# A minibinder on the strands of a cupin

The surface covered by this binder was a patch of strands and loops, rich in aromatic residues and histidines, on a cupin from the Terrabacteria group.

The target sequence, possibly one domain of the protein: MSEPRLTRRGDSTELSERALRAALSSEGLAPYAWGNPPGDAYPPHRHAFSKILVCVAGSIRIDLVDIGTSIDLAPGDRLDLPAGILHVASVGAEGVTCLEAHRNH

The starting binder, 65 residues with three helices: DELARARAEARDIVEEEIARGQRTGATINPRAVVERVRRRFEDVLSRVPPREARRALEEALAQFV

Predicted starting complex, target first:
């Protein structure tokens, strides 16, 4: 029913953690940052909540297992991931820093 | 059951770290948080089958992604 939504970075958008955090906060979200070294990965899982993921630095690949789609997030890209979507995350060669926020139903 | 209690407390630890990151802007290292969880509940985890201990720690890590 609900579908993942990828939103690419806009032209000329200033890329800073502060600016990206402020954008998420302006939506009423409570963002937090996390980061991983290169080559790290998260096993397949799903959540009971929806999440928004914004890449701040580096890159991360999100494989949507049941849908059969792979999404690579670069700085400024955003993924809205509905609750219940099985996914695998793989950190890019330069590591990653992401902002994340949750939406409960 | 002591494992179920440990898993609930681990969720609280992770939620507290997320809340702190929301307040302070500090970048969280998910694996460092999970290692702290492992050390805090080492006694309980040593008394359960290793597969169950691994699953509990992976559950905590998955809260971040």
């Amino acid at each position: 029913m609900s579908e993942p939504r990828l939103t690419r970075r806009g032209d000329s958008t200033e890329l800073s953690e502060r600016a990206l955090r402020a954008a998420l906060s302006s939506e009423g979200l409570a963002p937090y940052a996390w980061g991983n070294p290169p080559g790290d990965a998260y096993p397949p899982h799903r959540h009971a909540f929806s999440k928004i993921l914004v890449c701040v630095a580096g890159s991360i690949r999100i494989d949507l297992v049941d849908i059969g789609t792979s999404i690579d997030l670069a700085p400024g890209d955003r993924l809205d991931l509905p609750a219940g979507i099985l996914h695998v995350a793989s950190v890019g060669a330069e590591g990653v820093t992401c902002l994340e926020a949750h939406r409960n139903h | 059951d002591e494992l179920a209690r440990a898993r609930a407390e681990a969720r609280d630890i992770v939620e507290e770290e997320i809340a702190r990151g929301q307040r302070t802007g500090a970048t969280i290292n998910p694996r460092a948080v999970v290692e702290r969880v492992r050390r805090r509940f080492e006694d309980v985890l040593s008394r359960v089958p290793p597969r169950e201990a691994r699953r509990a720690l992976e559950e905590a890590l998955a809260q971040f992604v």

All structures and binding changes here were computed, not measured. A script chose the mutations, and each design was built on and compared with the reference, the best design up to that point.

## The first helix and the C-terminal end

What Q22R produced was essentially unaltered predicted binding. In the binder's first helix, glutamine and arginine both hydrogen-bonded to the backbone of target A30 and rested against target A30 and Y32. The starting binder remained the reference.

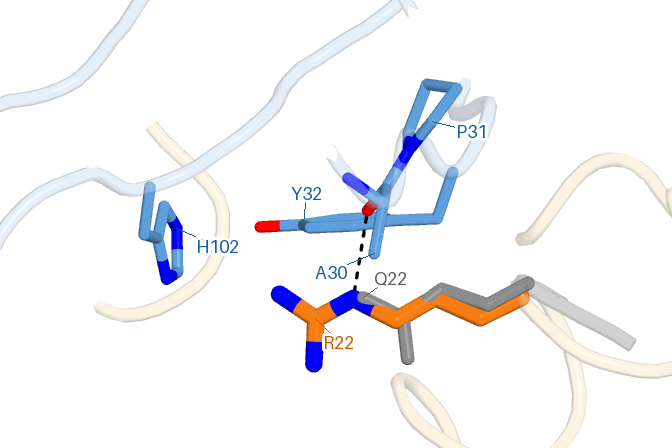
Q22R, with the old side chain gray, the new one orange, and target A30, P31, Y32 and H102 blue. Only one of the repeated predictions is pictured each time, with dashes for its possible hydrogen bonds; the text follows the consensus of the predictions, so the two can differ.

In mutant Q22R/L61F, predicted binding was enhanced. R22 again kept glutamine's contacts, while phenylalanine in the third helix replaced leucine against target Y42. Since Q22R alone had changed little, the gain pointed to L61F, perhaps through contact between aromatic rings. Both mutations entered the reference.

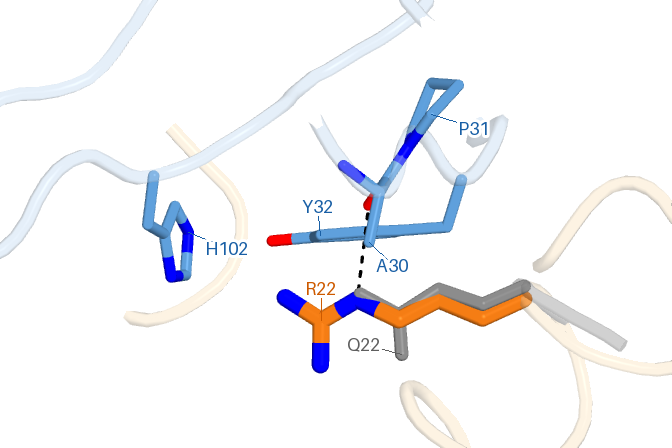
Q22R beside target A30, P31, Y32 and H102.

Put simply, A26E/V65L left the binder predicted to stick about as before. Loop position 26 only grazed target A33 either way. At the binder's C-terminus, leucine kept valine's contacts with target W34, Y42 and A89 and also reached L53 and I62, but the pair brought no net gain and was dropped.

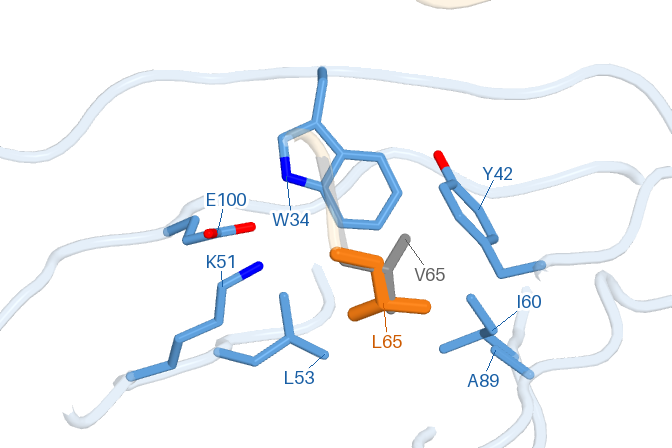
V65L among target W34, Y42, L53 and A89.

For the V65K variant, the interface was predicted to bind far worse. The binder could not be placed reliably, so its new contacts were unknown. Valine had occupied a largely hydrophobic pocket, where burying a charge was probably costly.

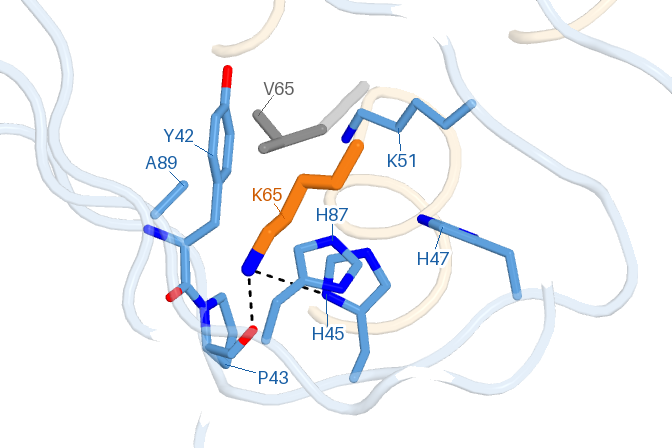
V65K with target Y42, H45, K51 and H87.

Next came T27L/V65N, whose computed binding was weaker than the reference's. Leucine in the binder's loop lay against target A33 and W34, as threonine had. Asparagine touched target H45 but lost valine's hydrophobic contacts and the backbone hydrogen bond to target H47. Its polarity was a plausible cause, although neither mutation was tested alone.

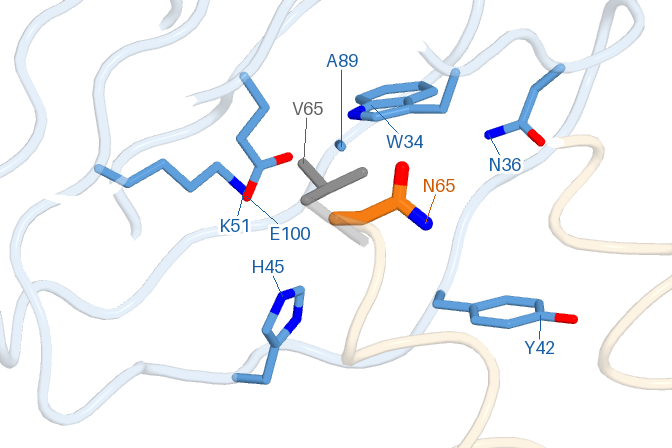
V65N with target W34, Y42, H45 and A89.

## The first two helices and their connecting loop

When R22P/R31P was introduced, we saw much looser predicted binding, with no dependable pose. The arginines had held the backbone of target A30 and formed a salt bridge with target D40, respectively. Proline offered neither interaction and may also have distorted both helices.

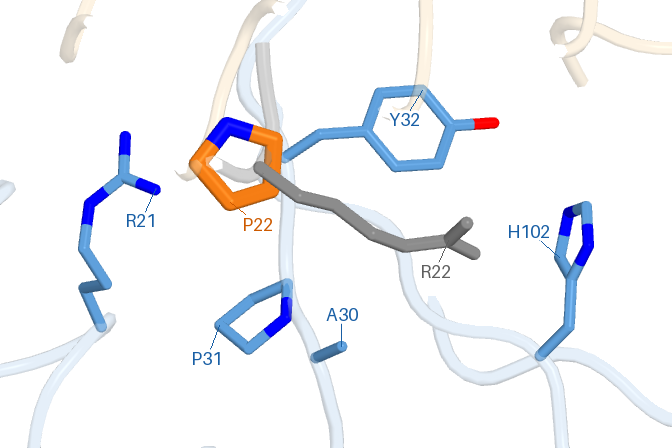
R22P near target R21, A30, P31 and Y32.

What R22L/N29S produced was much weaker modelled binding. Leucine still lay against target A30 and Y32 but had no side-chain donor for the hydrogen bond, while loop position 29 stayed at the fringe of target G35. Binder A62 also lost its backbone bond to target H45. The lost bonds may have mattered, but the mutations' effects could not be separated.

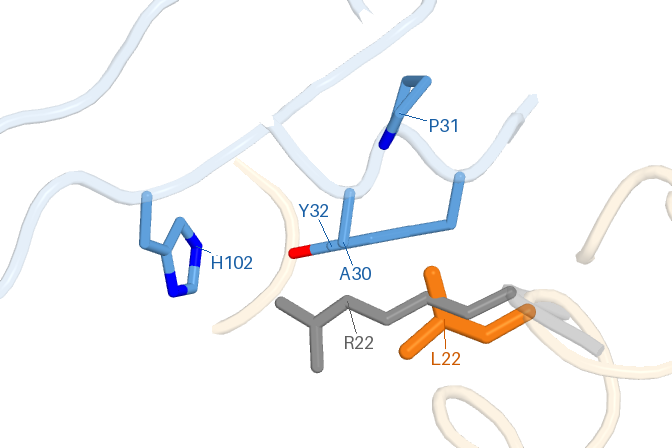
R22L beside target A30, P31 and Y32.

In mutant I18R, predicted binding was diminished. Isoleucine in the first helix had leaned on target Y32; arginine kept that contact, added a hydrogen bond to it and reached target H102. Those additions perhaps failed to repay the cost of partly burying a charge.

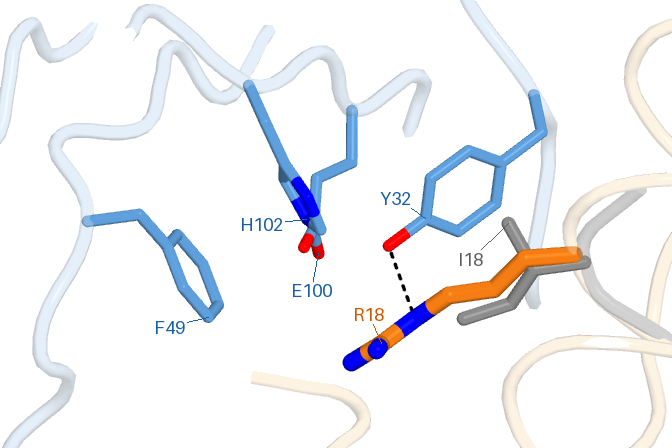
I18R with target Y32, F49, E100 and H102.

Put simply, R31K made the binder stick far less tightly in the prediction. In the second helix, lysine retained both arginine's packing and its salt bridge with target D40. The contacts did not explain the loss, but a positive charge alone seemed insufficient.

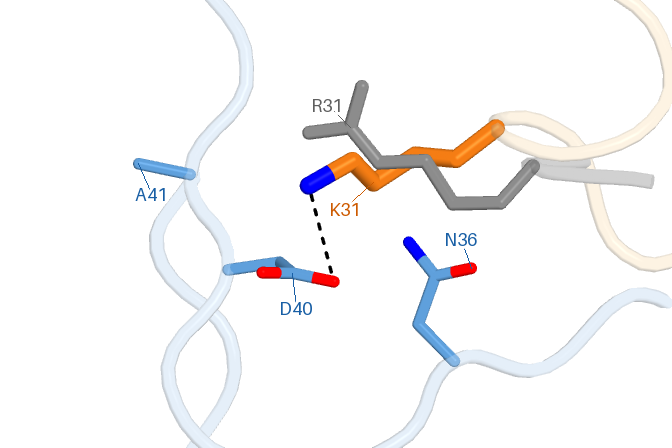
R31K near target N36, D40 and A41.

## The pocket, its rim and the Y32 patch

For the E58D/V65L variant, the interface was predicted to bind better. Aspartate in the third helix settled against target P43, which glutamate had only brushed. Leucine extended valine's packing to target H45, L53 and I62, though its backbone bond to H45 disappeared, and binder G25 gained a backbone bond to target R21. A fuller pocket may have helped, but V65L had brought no gain alongside A26E, so neither mutation earned sole credit. Both joined the reference.

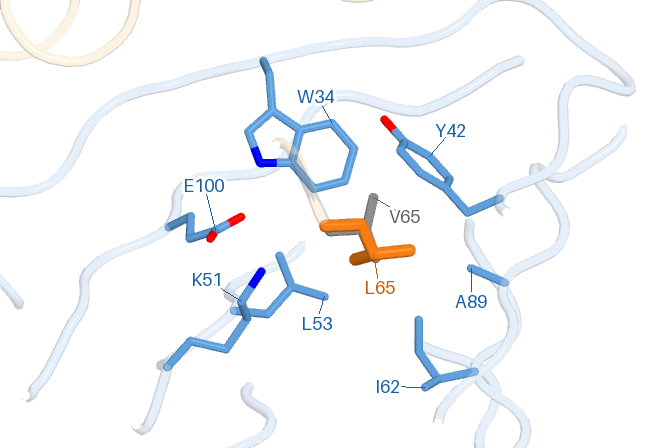
V65L among target W34, Y42, L53, I62 and A89.

We then came to R22Q, whose computed binding was weaker than the reference's. Glutamine made arginine's contacts with target A30 and Y32, but binder I28 lost touch with target Y32, and binder L65 with target H45. Glutamine and arginine had initially been interchangeable, so the preference apparently depended on the surrounding sequence.

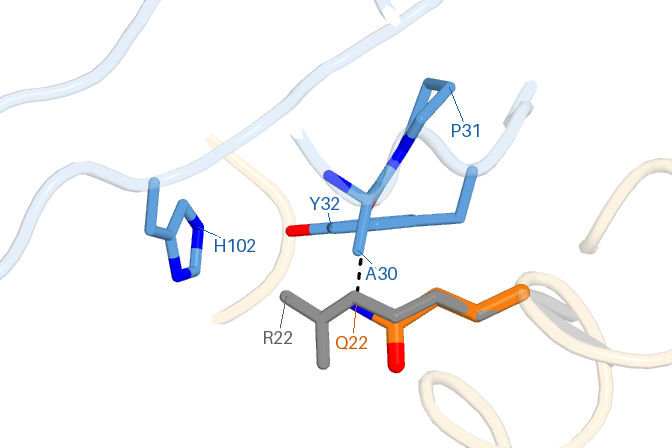
R22Q beside target A30, P31 and Y32.

With F64Y introduced, we saw much looser predicted binding. The binder's penultimate residue lost its backbone hydrogen bond to target W34 and merely skimmed target Y32, while binder L65 came away from target H45. Accommodating the extra hydroxyl may have shifted the tail.

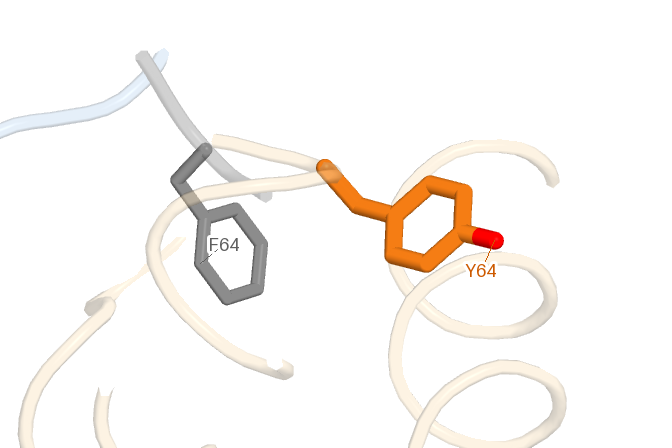
F64Y, with the old binder laid onto the new pose.

What A62T produced was tighter predicted binding. Alanine in the third helix had touched target H45; threonine gave up a backbone bond to it but lay against both H45 and P43 of the target. Binder F61 also reached target P43, and binder Q63 gained a backbone bond to target K51, although binder F64 lost its bond to target W34. The slightly larger side chain may have seated the helix better, and it was carried forward.

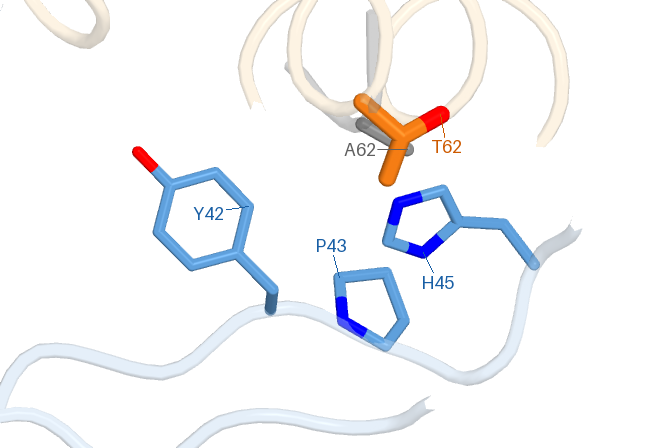
A62T with target Y42, P43 and H45.

In mutant I18V/L65Y, modelled binding was greatly diminished. Valine kept isoleucine's contact with target Y32. Tyrosine made hydrogen bonds to target N36 and Y42 but lost leucine's packing with target L53, I62 and H87. It may have been too bulky or polar for the pocket, though I18V could have contributed.

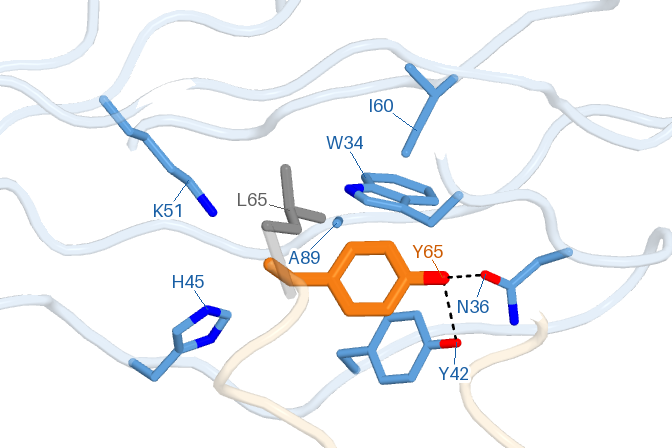
L65Y among target W34, N36, Y42 and I60.

## The helices along the aromatic surface

Put simply, G21W/P30S was predicted to make the binder stick far less tightly, and no reliable pose emerged. Binder G21 had scarcely met target R21 and Y32, while binder P30, in the second helix, had rested on target W34. Crowding by tryptophan or loss of the proline ring could have been responsible.

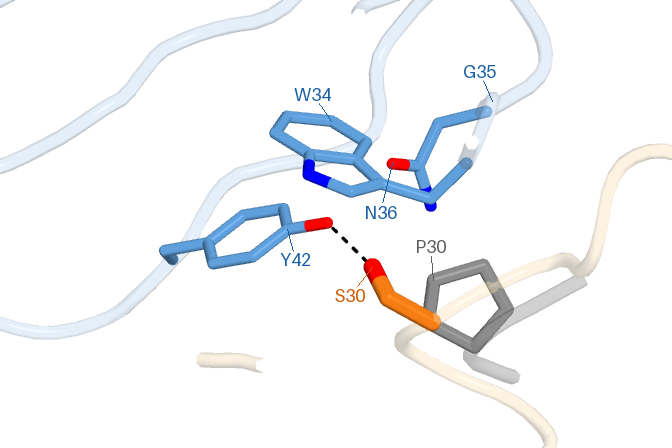
P30S near target W34, G35, N36 and Y42.

For R22M/F61I, the modelled interface bound far worse. Methionine preserved arginine's packing but lost the hydrogen bond to target A30. Isoleucine found no lasting contact where phenylalanine had covered target Y42 and P43. Either loss could have weakened the interface.

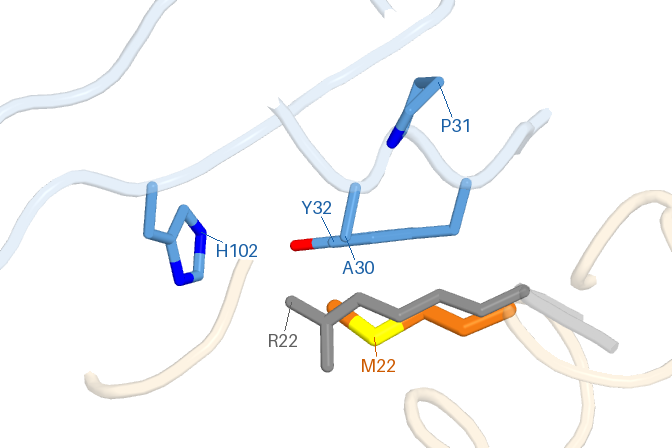
R22M beside target A30, P31 and Y32.

The R22G variant was assessed next, and its predicted binding was weaker than the reference's. Glycine lost arginine's hydrogen bond and packing, only brushing target P31 and Y32. This suggested that the side chain contributed, although glycine may also have loosened the helix.

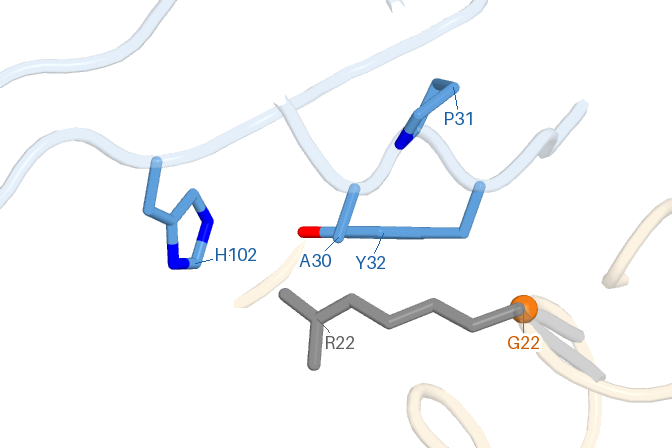
R22G near target A30, P31 and Y32.

When I18Y/F61Y was introduced, we saw much looser computed binding. Binder Y18 kept target Y32 and added H102, while binder Y61 kept target Y42 but lost P43. Binder R31 also lost its packing with target D40 and its hydrogen bond to the backbone of target A41. One or both tyrosines may have nudged the binder out of position.

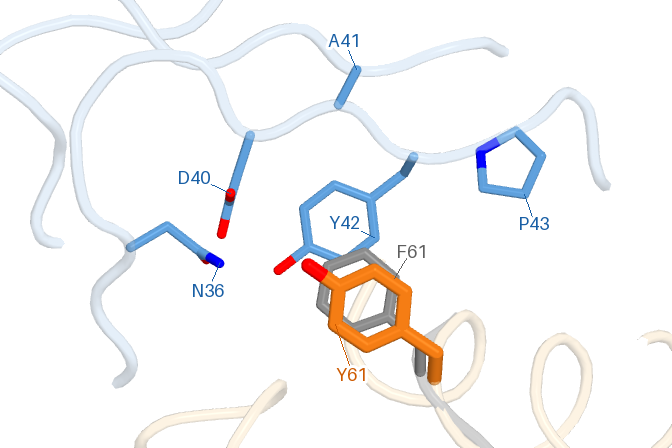
F61Y with target D40, A41, Y42 and P43.

## The whole interface

The best design carried Q22R/E58D/L61F/A62T/V65L. Its interface was modelled with confidence, and it was predicted to bind far better than the starting binder.

Its sequence: DELARARAEARDIVEEEIARGRRTGATINPRAVVERVRRRFEDVLSRVPPREARRALDEAFTQFL

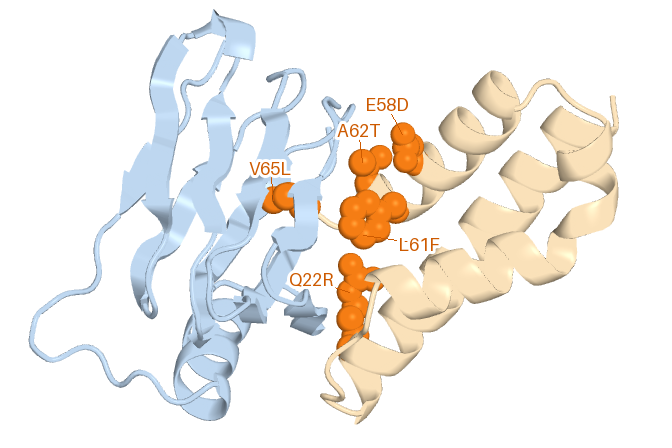
The final complex, with the target pale blue, the binder pale orange, and side chains that differ from the start as orange spheres.

What did this target want? The predictions favored a medium-sized hydrophobic residue at binder position 65, with leucine reaching target W34, Y42, L53 and I62 while its backbone bonded to the nearby histidines. Along the rim of target Y42, P43 and H45, they favored phenylalanine at binder position 61 and threonine at 62, accompanied by aspartate at 58.

Elsewhere on the binder, they favored arginine at 22 for the backbone of target A30, arginine at 31 for target D40, and nonpolar I18 and F64 against the target's aromatic rings. Binder T27, I28 and P30 covered target W34, with I28 pairing backbone to backbone with target A33 and G35.

The predictions disfavored lysine at binder position 31 or 65, arginine at 18, glycine at 22 and tyrosine at 64. With less certainty, because the mutations came in pairs, they also argued against polar residues in the pocket, new prolines in the helices, nonpolar residues at 22, and isoleucine or tyrosine at 61.